# Shaping a minibinder for a NifU N-terminal domain protein

Target, the NIF system FeS cluster assembly NifU N-terminal domain-containing protein from Pediococcus stilesii: MLESYTHQVELRNVECGDSFQVFALVEERQIKKISFVGEGCIISKASASMMIDSIHGTKIENIQKQVENFQNMILNKPFDENSLGDLVAFKSLNQFPTRVRCGMLPWHALIQILEEINE

Starting binder, 73 residues: NRYYIPHRFLTELARLLFEKAAAKTESKEEMKEDVMDFIRSFFEENPELEEDFSIEEVEAEVDEFIDEFFAQQ

A model of the two together, with the target as the first chain:
Amino acid sequence: MLESYTHQVELRNVECGDSFQVFALVEERQIKKISFVGEGCIISKASASMMIDSIHGTKIENIQKQVENFQNMILNKPFDENSLGDLVAFKSLNQFPTRVRCGMLPWHALIQILEEINE
Amino acid sequence: NRYYIPHRFLTELARLLFEKAAAKTESKEEMKEDVMDFIRSFFEENPELEEDFSIEEVEAEVDEFIDEFFAQQ
């Protein structure tokens, strides 16, 4: 958990029992730090860990593009494979209908934080 | 951009699980054995990982994942 943060979001996936609190430090329209606290399966933990690595130190506009890119990949729409990097491993997530929500949970939290920043 | 050990473990484990599921050429027993071989080797090379993960708890999560995958087939 971050000791200093500007944004906090709580999300839950009732189907797999995952529950996260997300803490983000946002300064100058950049997410400077982000952390997750809570209960999660290996899929949601991996997704969160990779997401954080992917967006660390980038501007909000680029984070918004990355979120859209990841969502497109999961929906089998055109996406930028080079931009996602290690996240491409999650393309197979759609073969696990019971785990799709686990993999998406960190991204839904990030979307909510982005909405609060822009609002 | 140095990999932190828990990050690398989670990333490689997830990649391995998804790659094996996509291949669809293994039995449940074969998939479990390969995944556990990876896990045991990773913990052996990175003993500090036990501070963040229990190998027994990871094995239980892997079992659940594999059971769910094969139940959908």

The target site has a hydrophobic core of I42, I43, A46, M50, F90, L93 and F96, accompanied by polar and charged residues such as K45, S49, D86, T98 and R99. The binder meets it with helices 1 and 4.

All structures and effects here are computed, by comparing predicted interfaces, and none is measured. Every mutation is in the binder, and each mutant is compared with the baseline, the best design so far.

## 1. E61Y + E64R

Problem: In helix 4, E61 lies against target I42 and hydrogen-bonds to its backbone, while E64 grazes target R99. How does E61Y + E64R fare?

Solution: Predicted binding is greatly reduced, and the binder cannot be placed reliably. Tyrosine may be too long to keep the hydrogen bond, and R64 may repel target R99.

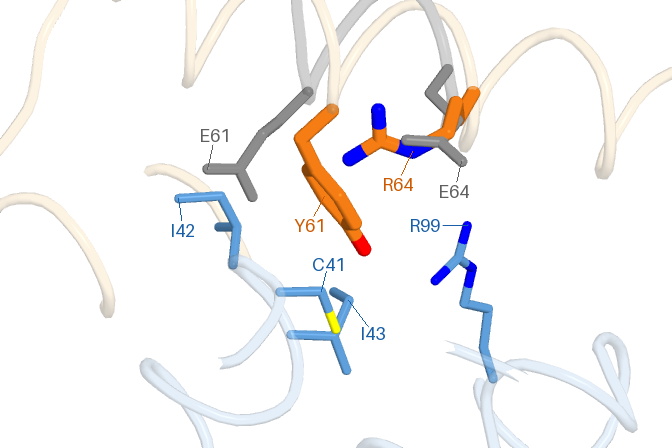
E61Y + E64R near target C41, I42, I43 and R99, with old side chains gray, new ones orange and target residues blue. In every panel, a dashed line is a polar contact in that particular model; the discussion ignores those that don't recur across predictions.

## 2. E61M

Problem: What happens when E61M alone replaces the polar partner of the target's I42 backbone?

Solution: The mutant underperforms badly in silico. M61 touches target I42 and K45, but the hydrogen bond is gone. Hydrophobic contact apparently cannot make up for it.

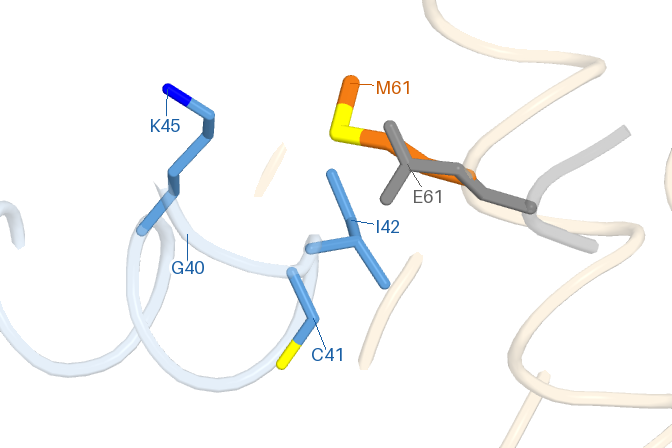
E61M beside target G40, C41, I42 and K45.

## 3. T11I + F18P

Problem: In helix 1, T11 touches target M50, and F18 nestles among target I43, F90, S92, L93 and F96. What does T11I + F18P do?

Solution: It is predicted to be very damaging, leaving no dependable pose. Proline removes the aromatic ring and probably disrupts the helix, though T11I may also contribute.

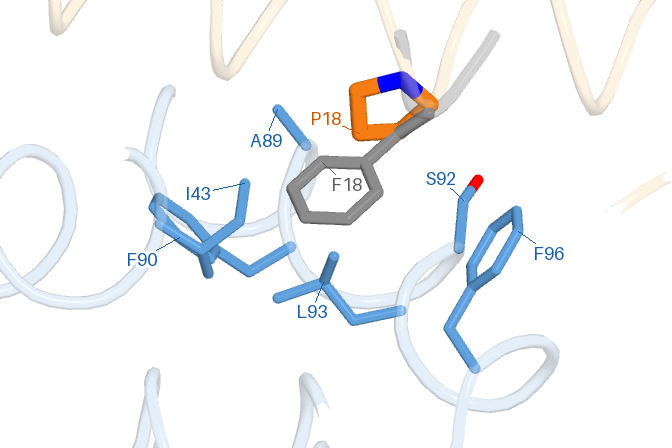
F18P among target I43, F90, S92, L93 and F96.

## 4. L13D + A21S + A22F

Problem: Along helix 1, L13 contacts target I42, A21 contacts target F96, and A22 brushes target S92 and Q95. How does L13D + A21S + A22F compare?

Solution: Predicted affinity is far lower, and the binder's position is uncertain. A charge beside hydrophobic target I42 is one plausible cause, but the three mutations cannot be separated.

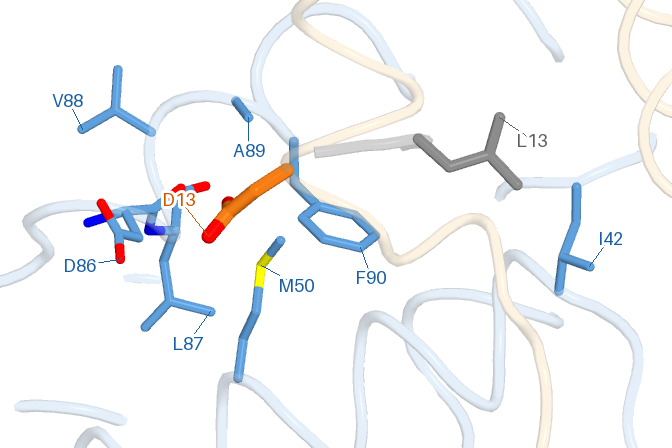
L13D, overlaid on the earlier pose, with target I42, M50, D86 and F90.

## 5. F18Y + A22V

Problem: F18Y + A22V adds a hydroxyl to the ring beside target F90, L93 and F96, and enlarges the alanine near target S92 and Q95. What follows?

Solution: The mutant is predicted to bind much more weakly. Y18 only skims target A89 and S92, and V22 finds no lasting partner. The hydroxyl may suit this nonpolar pocket poorly, or valine may crowd its edge.

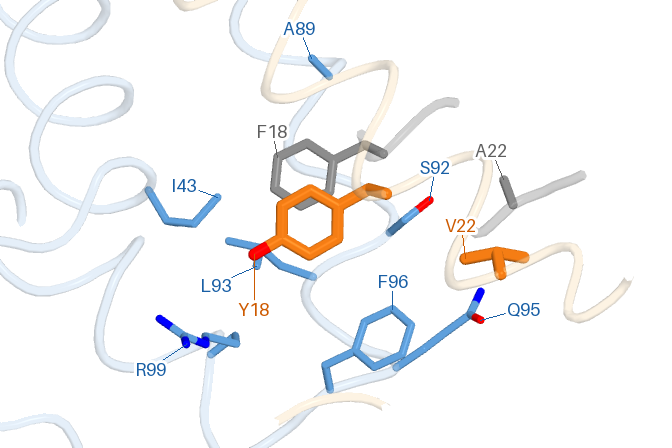
F18Y + A22V near target A89, S92, L93, Q95 and F96.

## 6. E61Y + E68W + Q72Y

Problem: E61 bonds to the target's I42 backbone, E68 hydrogen-bonds to target T98 and forms a salt bridge with target R99, and Q72 skirts that same loop. What is the effect of E61Y + E68W + Q72Y?

Solution: Predicted binding is sharply reduced, with no trustworthy arrangement of the complex. The aromatic replacements likely sacrifice polar links at both ends of the helix 4 contact.

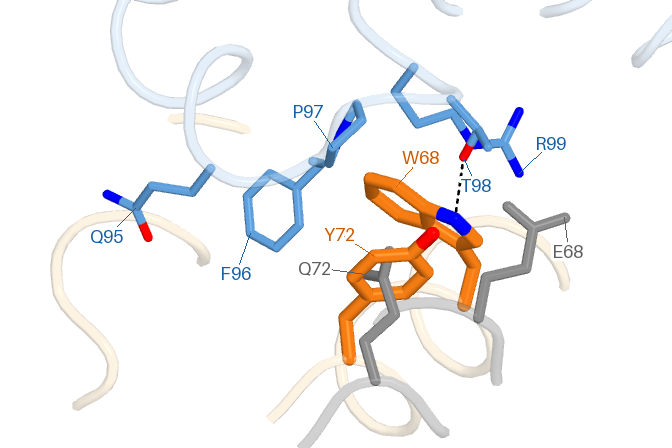
E68W + Q72Y beside target F96, P97, T98 and R99.

## 7. H7S + L17E + E61M

Problem: H7 hydrogen-bonds to target S49, L17 lightly meets target I42, and E61 holds that residue's backbone. How does H7S + L17E + E61M perform?

Solution: It underperforms severely in silico, and its placement is unresolved. E61M is predicted to be very damaging alone, so little can be inferred about the other two.

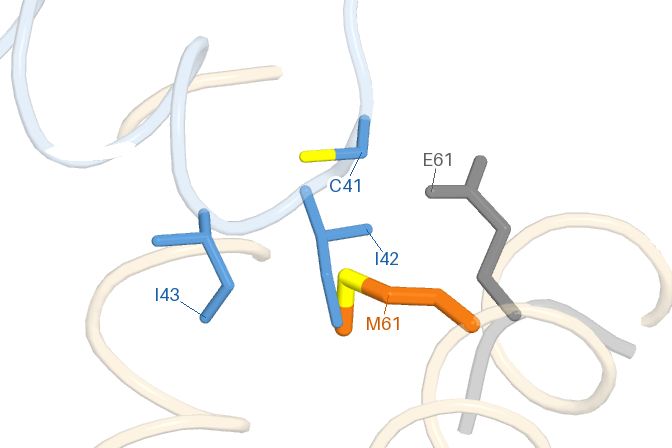
E61M, overlaid on the earlier pose, with target C41, I42 and I43.

## 8. F69Y

Problem: F69, in helix 4, rests against target F96. What does the added hydroxyl of F69Y do?

Solution: Predicted binding is improved, and this mutant becomes the baseline. Y69 keeps the F96 contact, while binder L10, A14 and F65 gain contacts with target I42, F90 and R99, respectively. No new hydrogen bond appears, so the benefit may come from a subtle reseating of the helices.

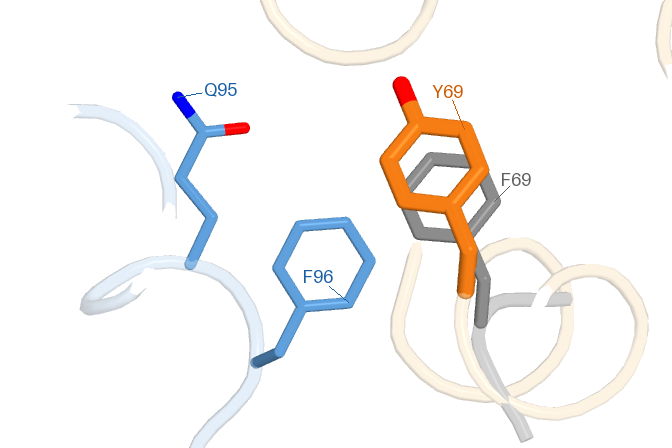
F69Y beside target Q95 and F96.

## 9. N1S + L10R

Problem: N1 lies at the fringe near target S49, I52 and D53, while L10 covers target I42, K45 and A46. Where does N1S + L10R lead?

Solution: Predicted affinity is lower. S1 makes no stable contact, and R10 retains only target K45, bringing two positive charges together. Repulsion and lost hydrophobic contact are the likely costs.

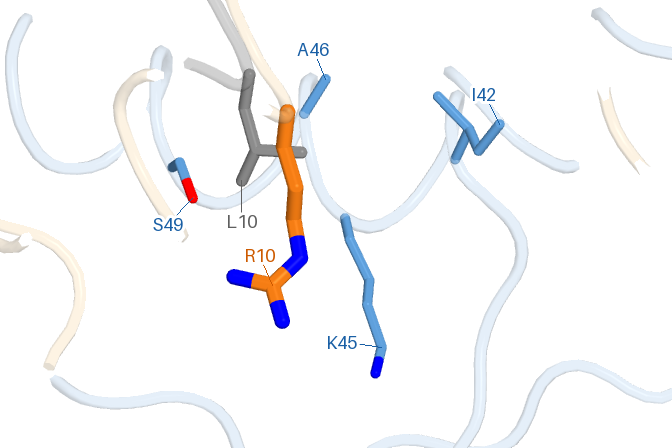
L10R near target I42, K45, A46 and S49.

## 10. A14I + R15K + E61Q

Problem: A14 touches target F90, R15 touches target A89 and pairs with target D86, and E61 bonds to the target's I42 backbone. How does A14I + R15K + E61Q fare?

Solution: This mutant outperforms the baseline in silico, and all three mutations carry forward. I14 reaches target I43, A46, M50 and F90, while K15 keeps the salt bridge and Q61 the hydrogen bond. Filling hydrophobic space while preserving polar links plausibly helps, although no mutation is isolated.

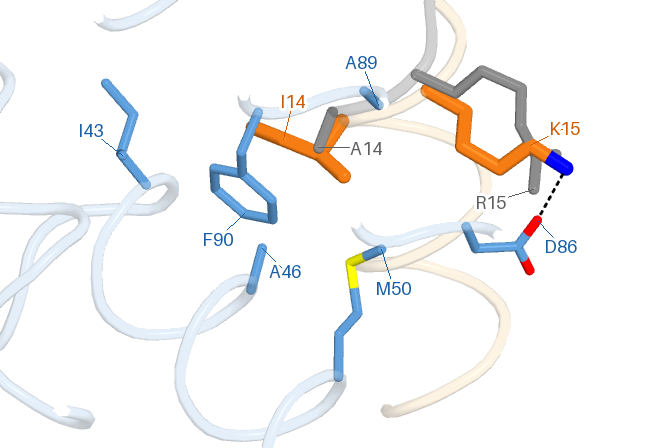
A14I + R15K among target I43, A46, M50, D86 and F90.

## 11. L10M

Problem: L10 now sits against target K45 and A46. What happens with L10M, another hydrophobic residue of similar size?

Solution: Predicted binding is drastically reduced, and no reliable pose emerges. The contacts do not explain so large an effect, though leucine's particular shape may matter.

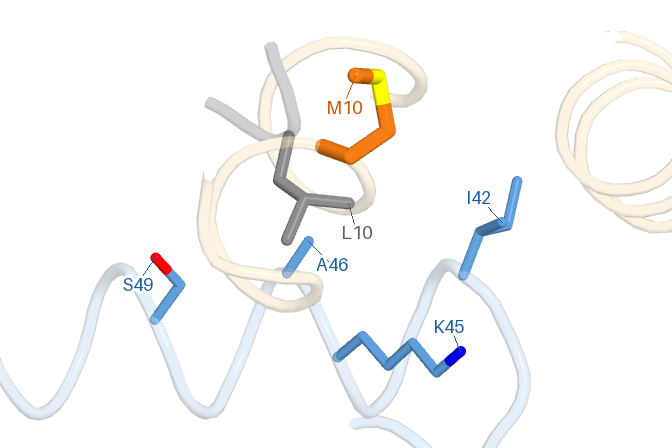
L10M, overlaid on the earlier pose, with target I42, K45, A46 and S49.

## 12. F53S + F65W

Problem: Binder loop residue F53 grazes target K45, and F65 in helix 4 meets target I43, F96 and R99. What does F53S + F65W do?

Solution: The pair is predicted to be highly damaging. W65 keeps the same partners and S53 has no steady one, which leaves the cause unclear. Tryptophan may be too bulky, or F53 may support the binder's fold.

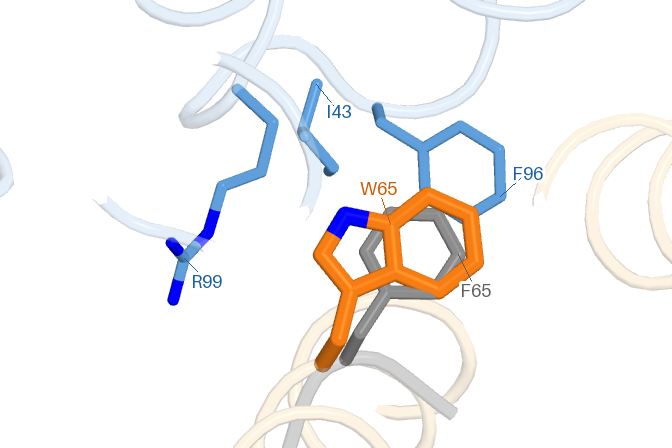
F65W among target I43, F96 and R99.

## 13. F65I + Q72A

Problem: F65 contacts target I43, F96 and R99, and Q72 now hydrogen-bonds to target T98. How does F65I + Q72A compare?

Solution: The mutant is predicted to bind more tightly and becomes the baseline. I65 keeps the same partners, and A72 trades the hydrogen bond for contact with target P97. Binder L17 reaches target F96, and binder E64 forms a salt bridge with target R99. Either smaller side chain may let the helices settle closer.

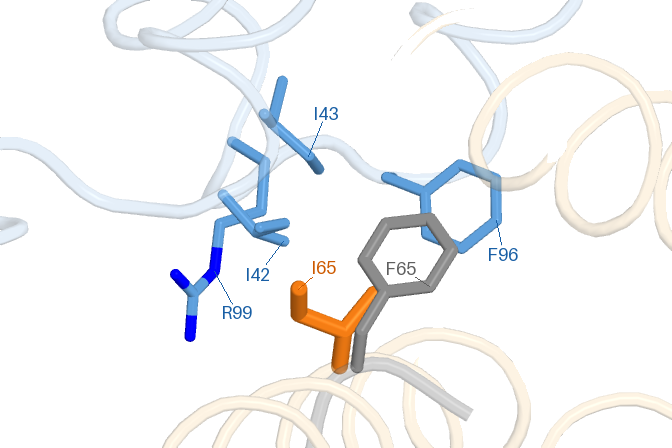
F65I near target I42, I43, F96 and R99.

## 14. F18W + K24Q

Problem: F18 fills the pocket of target A89, F90, S92, L93 and F96, while loop residue K24 brushes target Q95. What follows from F18W + K24Q?

Solution: Predicted affinity is lower. Q24 stays peripheral, and W18 occupies the pocket and hydrogen-bonds to the target's A89 backbone. However, binder T11, I14 and L17 each lose contact with part of the site, suggesting that the larger ring pushes helix 1 outward.

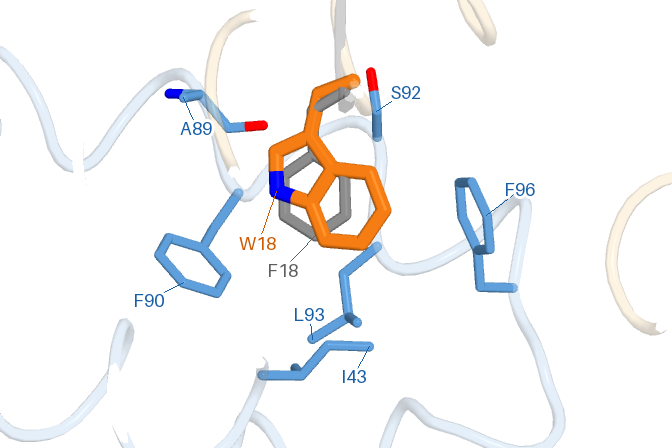
F18W among target A89, F90, S92, L93 and F96.

## 15. L10I + F18M + Y69W

Problem: L10 covers target I42, K45 and A46, F18 occupies its pocket, and Y69 meets target Q95 and F96. How does L10I + F18M + Y69W perform?

Solution: It underperforms in silico. I10 and W69 keep their partners, but M18 touches only target I43 and A89. An underfilled pocket is a reasonable explanation, though not an isolated one.

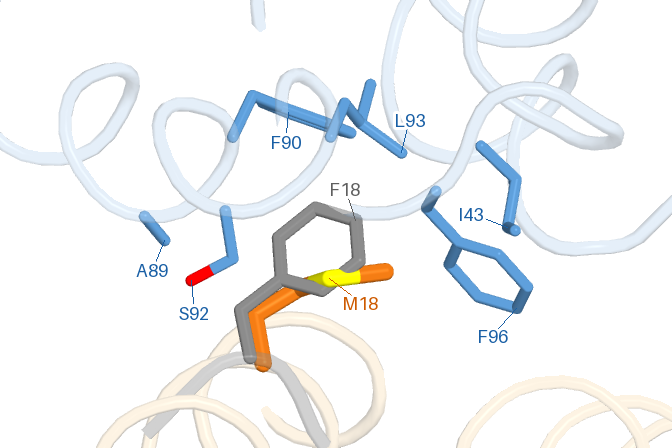
F18M near target I43, A89, F90, L93 and F96.

## 16. K15E + I65V + E68P

Problem: K15 pairs with target D86, I65 contacts target I43, F96 and R99, and E68 bonds to target T98 and R99. What is the effect of K15E + I65V + E68P?

Solution: Predicted binding is heavily reduced, and the pose is indeterminate. Both salt bridges are probably lost, E15 could repel target D86, and proline could distort helix 4. Valine's own effect is unknown.

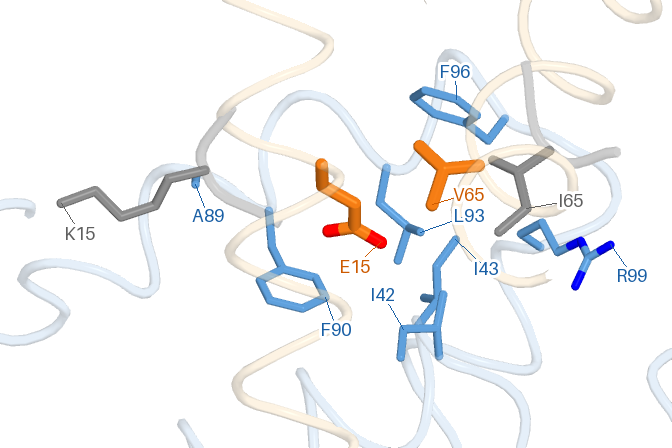
I65V + K15E, overlaid on the earlier pose, with target I43, A89, F96 and R99.

## 17. L10A + E64F + A72G

Problem: L10 spans target I42, K45 and A46, E64 pairs with target R99, and A72 touches target P97. Where does L10A + E64F + A72G lead?

Solution: The mutant is predicted to bind far more weakly. A10 meets target A46 and M50 but leaves I42, F64 merely grazes target R99, and G72 drops out of contact. Binder H7 also loses its hydrogen bond to target S49. New contacts from binder Y3 apparently cannot offset these losses.

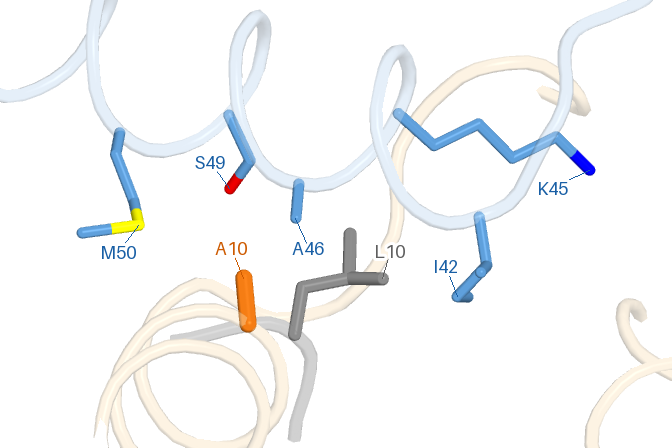
L10A near target I42, K45, A46, S49 and M50.

## 18. K15T + F18A + Y69M

Problem: K15 pairs with target D86, and both F18 and Y69 lean on target F96. What does K15T + F18A + Y69M do?

Solution: Predicted affinity is much lower. The binder shifts, and none of the new side chains holds a target contact. Removing a salt bridge and both rings probably leaves too little to fix its position.

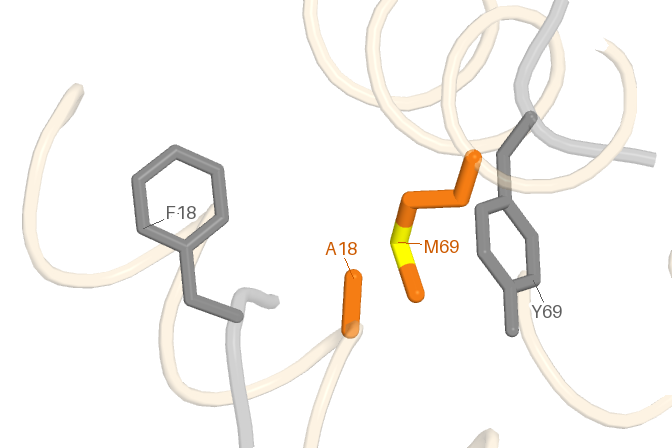
F18A + Y69M, with the old binder overlaid on the new pose and no target residue near enough to draw.

## 19. Q61F + Y69S

Problem: Q61 hydrogen-bonds to the target's I42 backbone, and Y69 lies against target Q95 and F96. How does Q61F + Y69S fare?

Solution: Predicted binding is reduced. F61 touches target I42 and I43 but cannot form the hydrogen bond, and S69 retains only target F96. Binder L10 and L13 also lose target I42. As with E61M, nonpolar contact seems a poor substitute, though Y69S may share the cost.

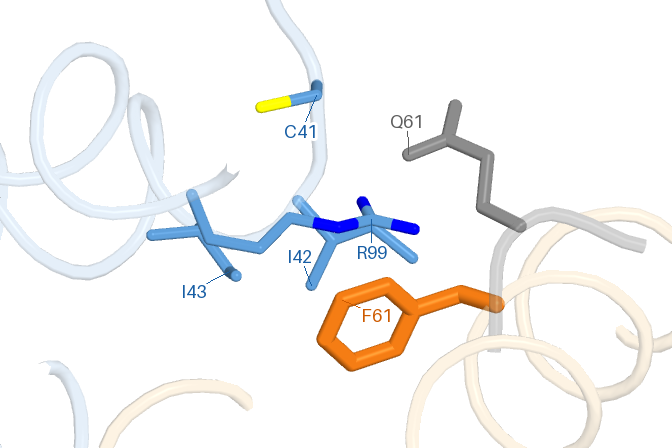
Q61F beside target C41, I42, I43 and R99.

## What this target wants from a binder

The best design is mutant 13, carrying A14I + R15K + E61Q + F65I + F69Y + Q72A. It far outperforms the starting binder in silico, and its interface is predicted with confidence.

Final binder: NRYYIPHRFLTELIKLLFEKAAAKTESKEEMKEDVMDFIRSFFEENPELEEDFSIEEVEAQVDEIIDEYFAAQ

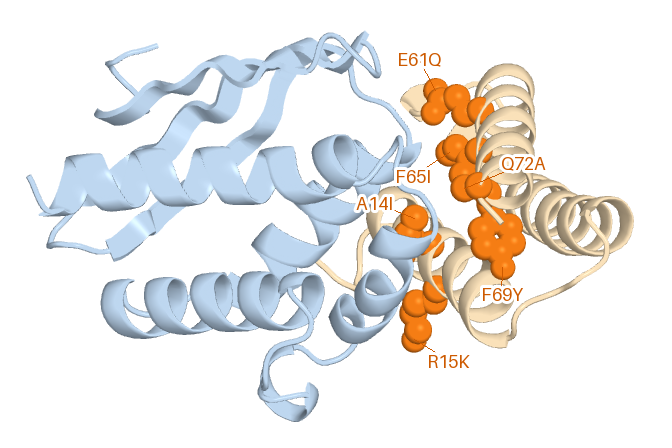
The final complex, with the target pale blue, the binder pale orange and the mutated side chains as orange spheres.

On binder helix 1, the predictions favor closely fitted hydrophobic side chains: L10 and L13 against target I42, I14 across target I43, A46, M50 and F90, and F18 beside target F90, L93 and F96. Every mutant altering L10 or F18 underperforms in silico, although only L10M is tested alone. On helix 4, they favor Y69 against target F96 and, as a pair, the compact I65 and A72.

Around this core, the predictions favor matched polar partners on the binder: H7 for target S49, a positive residue at 15 for target D86, glutamine or glutamate at 61 for the target's I42 backbone, and glutamates at 64 and 68 for target R99, with E68 also bonding to target T98.

They disfavor nonpolar or aromatic replacements at binder position 61. With less certainty, since the mutations come in combination, they also disfavor like charges facing target K45, D86 or R99, proline in either contact helix, and tryptophan at binder positions 18 and 65.